Side-chain preferences of a minibinder against a Desulfoluna winged helix-turn-helix domain

The target is a winged helix-turn-helix DNA-binding domain from Desulfoluna.

Target sequence: MAMGLKGNIASSVYRRSVRDDLGEVSLDSRMLTLLMQLNGEKNTAELAGELGLTLSDIRDVLIRLDHLGLIEEVVSSVPTLSGDFYPFLADQLSKAMGPMAEILLEDLLQEMALERESIPLTRAAELVDALAREIPRDEKRAEFQQVLLSKLKNF

Starting binder sequence: GKEEIDARKRVSFKEILKTLAENFEEEAGKKIKKLQSQVDKLSVEETGELIKKLIVKLAFKFDKMYKKTKDKKEKKEAERKIAIIEALGNILSQ

Co-folded model of the target and the binder:
Amino acid sequence: MAMGLKGNIASSVYRRSVRDDLGEVSLDSRMLTLLMQLNGEKNTAELAGELGLTLSDIRDVLIRLDHLGLIEEVVSSVPTLSGDFYPFLADQLSKAMGPMAEILLEDLLQEMALERESIPLTRAAELVDALAREIPRDEKRAEFQQVLLSKLKNF
Amino acid sequence: GKEEIDARKRVSFKEILKTLAENFEEEAGKKIKKLQSQVDKLSVEETGELIKKLIVKLAFKFDKMYKKTKDKKEKKEAERKIAIIEALGNILSQ
């Protein structure tokens, strides 16, 4: 089954596929190394860092493994925040720090390998804390944290 | 030189095969014993490929077992077997 390996793979998690039979496969050392690490526990960015590979390098290896039918994407069952969370977060951050808020938010999402439409509930407090550290005014930071904590309690 | 590298690889292959024999007798014992008898007779390249194929097949076998079983004890045993296989694969790829 083909996977979407053309887009942003940094936050994606892959594992060795479940197969009834395994035909003849030819793997080089890099393919074997990665294949043995693809147990569904780490995202692609974490693996790239551990293996000393760029995201482009690890994408190329994943494509080769996918072509052989040896891997599949792990679709997380962890609940993600509803569709109004990201607009709410962006609005509150803008109130706390002004027009650079959207740039910071996109940069931090990229750094944390998070997608704005599917922020896992288990990662949301971490994201809010990281954003809060960038708010320079103490009163605004405290207000931001209180409002976001209240919002998260409703999920 | 090449002779020294090949000798080190054969030692590594023997250690890998010993660990496989200790942990995977039921799943592949005949194949493991055959490889143990051949490790000094085959080229390093042929031996490495045969061990690689065995390790990969065992990984997929136990991944399947891990996913399909509902018994917690069986899941934990499959997880242990997978960890051994992953470690051996890392050693082989070096």
């Amino acid at each position: 089954m083909a996977m979407g390996l053309k887009g942003n793979i940094a936050s994606s998690v892959y594992r060795r596929s479940v197969r009834d039979d395994l035909g003849e496969v030819s793997l080089d050392s890099r393919m074997l190394t990665l294949l043995m690490q693809l147990n569904g526990e780490k995202n692609t960015a974490e693996l790239a860092g551990e293996l000393g590979l760029t995201l482009s390098d690890i994408r190329d290896v994943l494509i080769r493994l996918d072509h052989l039918g040896l891997i599949e994407e792990v679709v997380s069952s962890v609940p993600t925040l509803s569709g109004d969370f990201y607009p709410f977060l962006a609005d509150q951050l803008s109130k706390a720090m002004g027009p650079m808020a959207e740039i910071l938010l996109e940069d931090l999402l990229q750094e944390m390998a998070l997608e704005r439409e599917s922020i896992p509930l288990t990662r949301a407090a971490e994201l809010v804390d990281a954003l809060a550290r960038e708010i320079p005014r103490d009163e605004k930071r405290a207000e931001f944290q209180q409002v976001l904590l209240s919002k998260l309690k409703n999920f | 030189g090449k002779e020294e590298i090949d000798a080190r690889k054969r030692v590594s292959f023997k250690e890998i095969l010993k660990t496989l024999a200790e942990n995977f007798e039921e799943e592949a014992g005949k194949k493991i014993k055959k490889l143990q008898s051949q490790v000094d007779k085959l080229s390093v390249e042929e031996t490495g490929e045969l061990i690689k194929k065995l390790i990969v097949k065992l990984a997929f076998k136990f991944d399947k077992m891990y996913k399909k079983t509902k018994d917690k004890k069986e899941k934990k045993e499959a997880e242990r077997k997978i960890a051994i296989i992953e470690a051996l694969g890392n050693i082989l790829s070096q």

All structures and outcomes described here are computed predictions, not measurements.

The binder with Lys57→Tyr + Lys64→Glu + Glu86→Leu + Ser93→Phe is predicted to greatly underperform the starting design, which remains the incumbent, or best design so far. Originally, binder Lys64 and Glu86 form salt bridges with target Asp20 and Arg16, Ser93 hydrogen-bonds to target Thr33, and Lys57 grazes target Leu22. The mutant cannot be placed reliably on the target. Losing the polar pairings is a plausible cause, but no single mutation can be blamed.

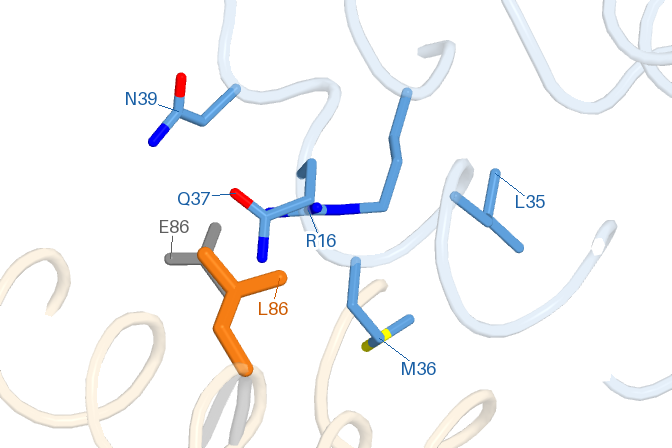
Glu86→Leu laid onto the earlier pose near target Arg16 and Met36, with the old side chain gray, the new one orange and target residues blue. The close-ups each come from a single predicted structure, whose polar contacts are dashed; the text counts only contacts that most of the models share.

The Val56→Pro mutant's predicted engagement with the target fades sharply. Val56, in binder helix 3, lightly touches target Leu22, Leu27, Leu32 and Leu35, and with proline no dependable pose emerges. Proline lacks the amide hydrogen that a helix needs, so it probably distorts the main binding helix.

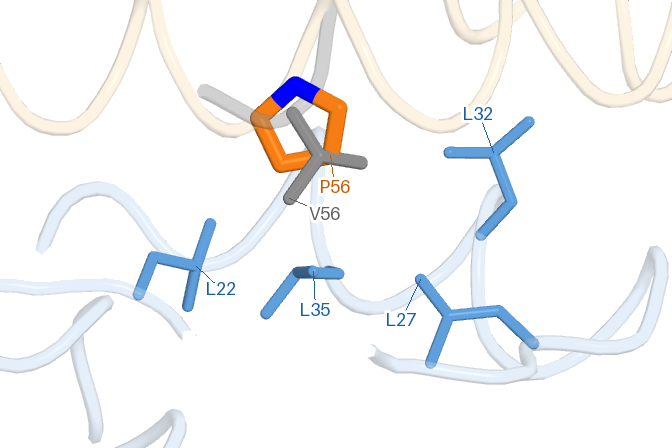
Val56→Pro laid onto the earlier pose among target Leu22, Leu27, Leu32 and Leu35.

The Lys67→Leu mutant, set against the incumbent, is modelled as a roughly equivalent binder and is not retained. Binder Lys67, further along helix 3, rests on target Val18 with its positive charge close to target Arg15. Leucine keeps the Val18 contact and removes the like charge, which appears insufficient to improve the design.

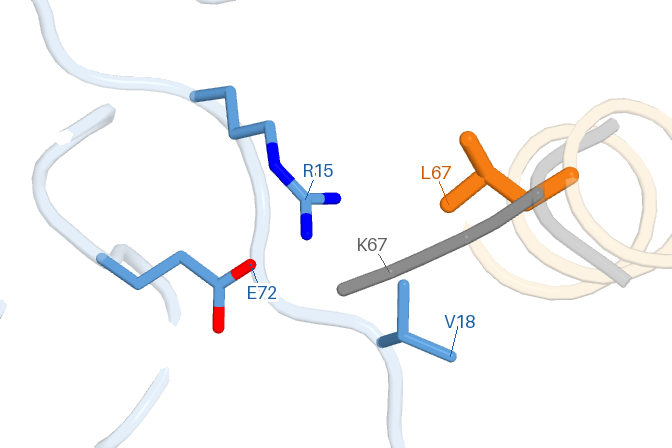
Lys67→Leu beside target Arg15, Val18 and Glu72.

Phe60→Met leaves the binder's predicted hold about as it was, and the incumbent stands. From helix 3, the ring lies against target Arg16, Ser17, Arg19, Leu22, Leu35 and Leu70. Methionine reaches target Arg16, Ser17, Val18 and Leu70, while binder Ile55 and Val56 gain packing nearby. A flexible hydrophobic chain can apparently substitute for the ring.

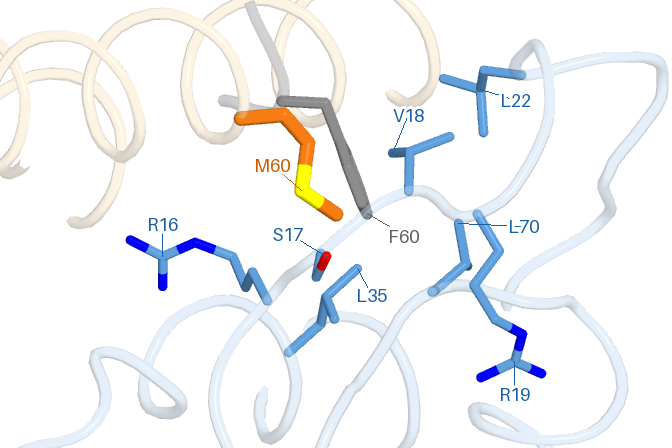
Phe60→Met among target Arg16, Ser17, Leu22, Leu35 and Leu70.

Asp63→Glu is a predicted loss for binding. Asp63, on binder helix 3, forms a salt bridge with target Arg16, whereas the mutant's placement is uncertain. Since the charge is conserved, the extra methylene group may spoil the geometry of the pair.

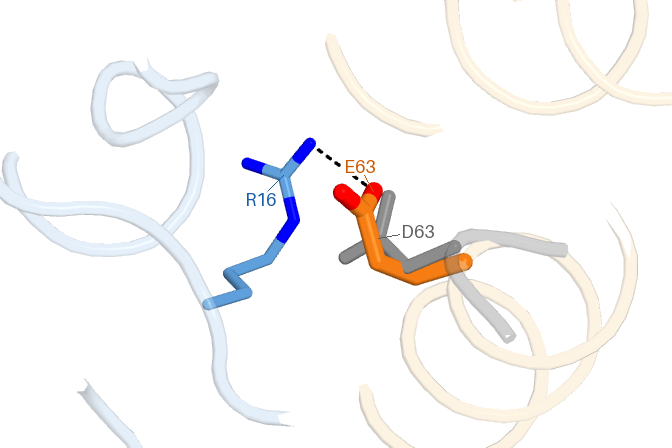
Asp63→Glu beside target Arg16.

Predicted binding after Lys67→Ala improves, and this mutant becomes the incumbent. Alanine still contacts target Val18 and presents no charge to target Arg15. Leucine does the same without benefit, so the contacts do not explain the difference; alanine's small size or strong helical preference may contribute.

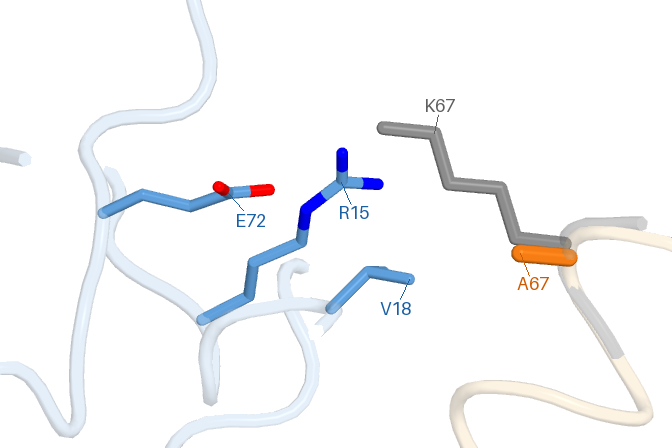
Lys67→Ala beside target Arg15, Val18 and Glu72.

The binder with Glu86→Lys is expected to underperform the incumbent by a wide margin. Glu86, on binder helix 4, lies against target Arg16 and pairs with its charge. Lysine instead hydrogen-bonds to target Gln37. The reversal probably replaces attraction to the arginine with repulsion, and new packing by binder Val56 and Ala59 does not compensate.

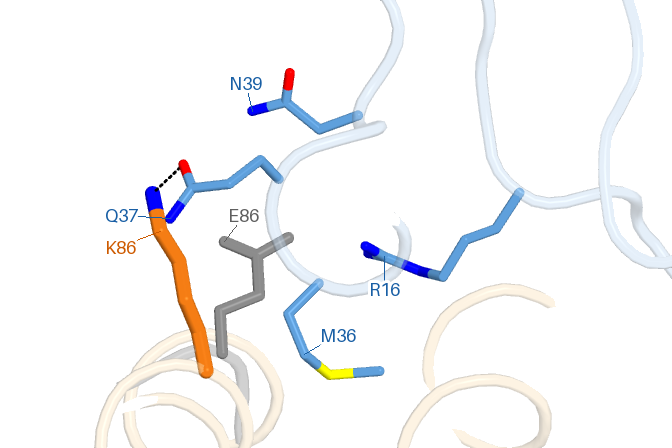
Glu86→Lys near target Arg16, Met36, Gln37 and Asn39.

The Lys53→Tyr + Lys57→Leu + Ile85→Leu + Glu86→Tyr mutant's modelled engagement fades. Binder Tyr53 and Leu57 meet target Leu22, Leu85 only brushes target Met36 as isoleucine does, and Tyr86 contacts Met36 and hydrogen-bonds to target Gln37. The salt bridges from binder Lys53 to target Glu24 and from binder Glu86 to target Arg16 disappear. These losses may outweigh the added packing, although the individual effects cannot be separated.

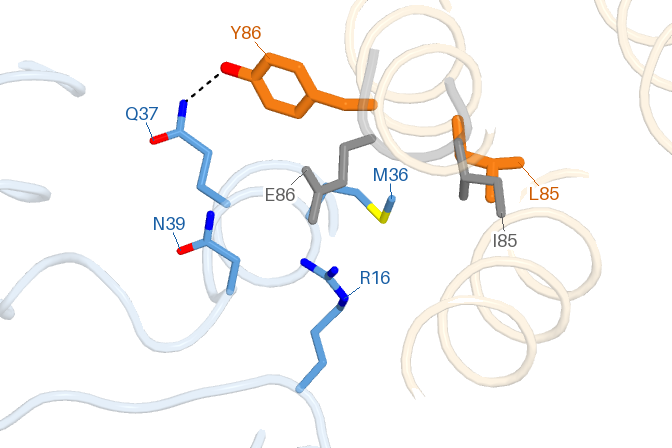
Glu86→Tyr + Ile85→Leu near target Arg16, Met36, Gln37 and Asn39.

The Lys52→Tyr mutant, set against the incumbent, is predicted to be a weaker binder. Lys52, on binder helix 3, hydrogen-bonds to the backbone of target Leu27 and contacts target Leu27 and Leu32. Tyrosine covers target Leu32 and Met36 but gives up the backbone bond. Binder Leu92 and Ser93 also lose target Leu32 and Thr33, suggesting that the rigid ring unsettles helix 4.

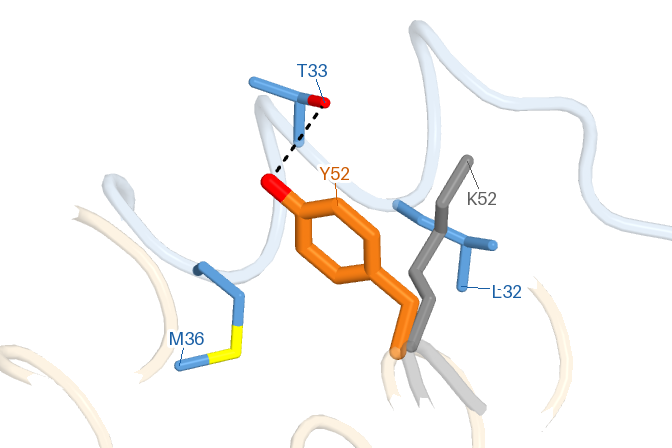
Lys52→Tyr near target Leu32, Thr33 and Met36, with the old binder laid onto the new pose.

Glu49→Tyr leaves the predicted hold much tighter and is carried forward alongside Ala67. Glu49, on binder helix 3, has no persistent target contact, whereas tyrosine hydrogen-bonds to the backbone of target Leu27 and lies against target Asp28, Ser29 and Leu32. The pose shifts: binder Lys52 trades its Leu27 bond for bonds to target Ser29 and Thr33, and binder Glu86 loses its salt bridge with target Arg16. The gain plausibly comes from giving an idle position both a ring for packing and a hydroxyl that reaches the loop backbone.

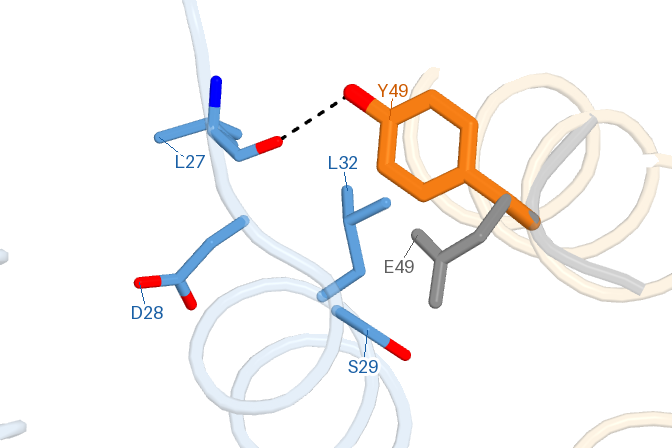
Glu49→Tyr near target Leu27, Asp28, Ser29 and Leu32, with the old binder laid onto the new pose.

Lys52→Met + Ile55→Leu + Lys68→Tyr + Ser93→Met is a computed gain for binding, and all four mutations enter the incumbent. Binder Met52 gives up lysine's hydrogen bonds but stays against target Leu32 and Met36. Binder Tyr68 rests on target Val18, which lysine only skims, and Met93 exchanges a hydrogen bond to target Gln37 for packing against target Thr33 and Gln37. Binder Leu55 touches target Met36 less than isoleucine does, while binder Val56 and Ile85 gain contact with it. Broader nonpolar coverage may explain the result, but the credit belongs to the set.

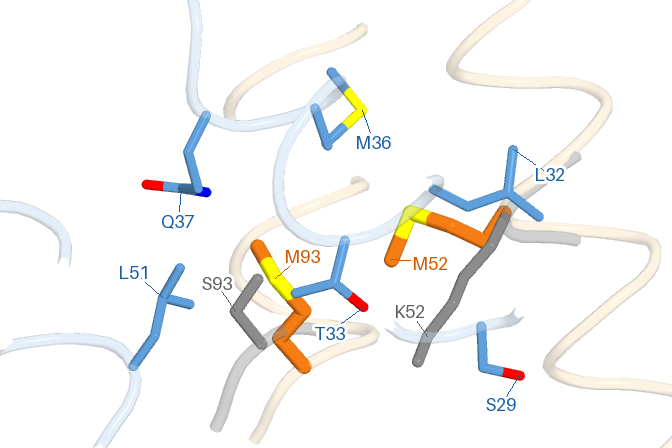
Lys52→Met + Ser93→Met near target Ser29, Leu32, Thr33, Met36 and Gln37.

Predicted binding after Phe60→Gln deteriorates severely. Glutamine hydrogen-bonds to the backbone of target Asp20 and Leu22 but abandons the ring's packing against target Arg16, Leu22, Leu35 and Leu70. Given that methionine is tolerated in the starting design, this leucine-rich patch seems to need hydrophobic bulk more than aromaticity.

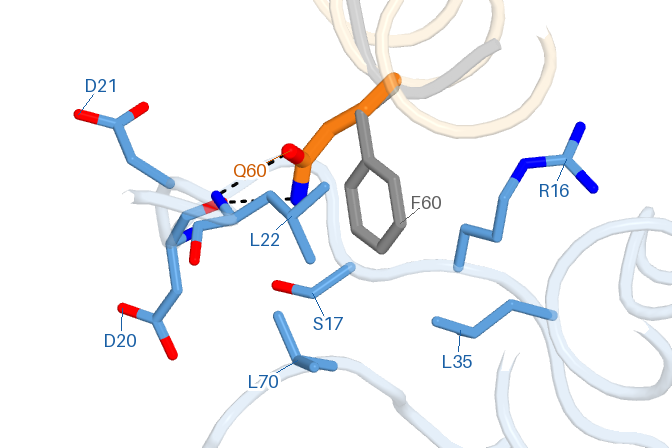
Phe60→Gln among target Arg16, Asp20, Leu22, Leu35 and Leu70.

The binder with Asp63→Leu is predicted to fall far short of the incumbent. Leucine contacts target Arg16 and Val18 but cannot form aspartate's salt bridge with the arginine. Binder Lys64, Tyr68 and Glu86 also lose interactions with target Asp21, Val18 and Asn39, respectively. Nonpolar contact appears to be a poor replacement for the charge pair.

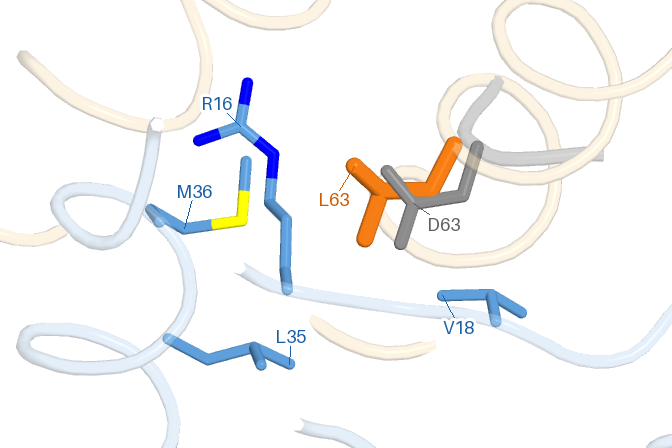
Asp63→Leu near target Arg16 and Val18, with the old binder laid onto the new pose.

The Ala59→Leu mutant's engagement is expected to remain about steady, so alanine stays. At this helix 3 position, leucine preserves the contact with target Arg16 and extends to target Met36. Binder Leu55 gains packing with Met36 as Ile85 loses it, and the salt bridge from binder Lys64 to target Asp21 breaks. The gains and losses may simply cancel.

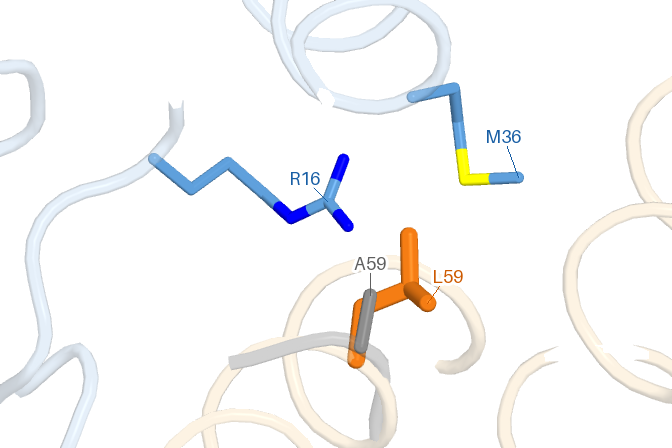
Ala59→Leu beside target Arg16 and Met36.

The Asp63→Ala mutant, set against the incumbent, is modelled as a weaker binder. Alanine forfeits the salt bridge with target Arg16 and scarcely reaches target Val18. Binder Glu86 pairs with the arginine instead, which may soften the loss relative to leucine. With glutamate also unfavorable, both charge and length appear to matter here.

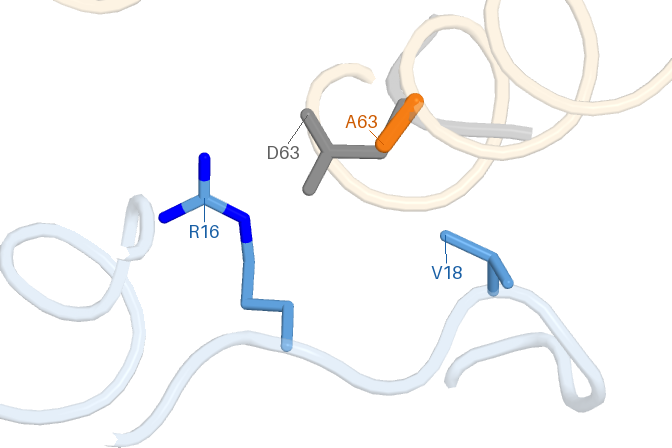
Asp63→Ala beside target Arg16 and Val18.

The best design overall carries Glu49→Tyr + Lys52→Met + Ile55→Leu + Lys67→Ala + Lys68→Tyr + Ser93→Met. It is predicted to bind far better than the starting design, and its interface is modelled with confidence.

Final binder sequence: GKEEIDARKRVSFKEILKTLAENFEEEAGKKIKKLQSQVDKLSVEETGYLIMKLLVKLAFKFDKMYAYTKDKKEKKEAERKIAIIEALGNILMQ

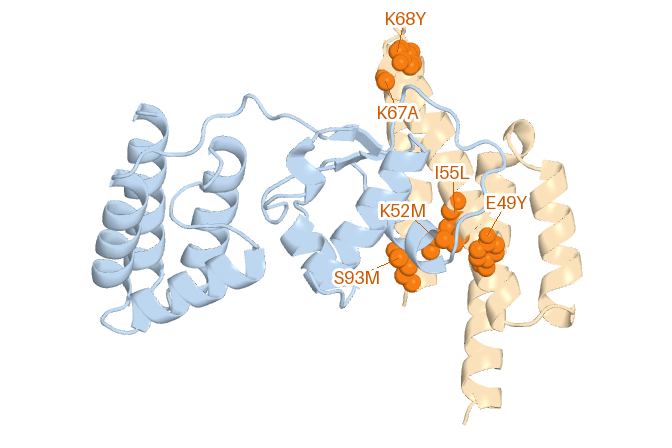
The whole final complex, with the target pale blue, the binder pale orange and side chains that differ from the start as orange spheres.

The predictions favor an interface carried mainly by binder helix 3. They call for tyrosine at position 49 to reach the target's Leu27 backbone and Leu32, a large hydrophobic residue at 60 against the patch around target Leu22, Leu35 and Leu70, and aspartate at 63 to pair with target Arg16. Alanine is the best of the residues tried at 67, beside target Val18. Binder Met52, Leu55, Tyr68 and Met93 are favored as a group, with the methionines joining Val56 along the target helix from Leu32 to Gln37. Polar support comes from binder Lys64, Glu86 and Asn90, which meet target Asp21, Asn39 and Gln37, respectively.

The predictions disfavor proline at binder position 56, a polar amide at 60, and a longer or uncharged side chain at 63. In the pose that precedes Tyr49, they also disfavor tyrosine at 52 and a positive charge at 86. Added hydrophobic contact appears most useful where it extends the interface while leaving target Arg16 with its aspartate partner.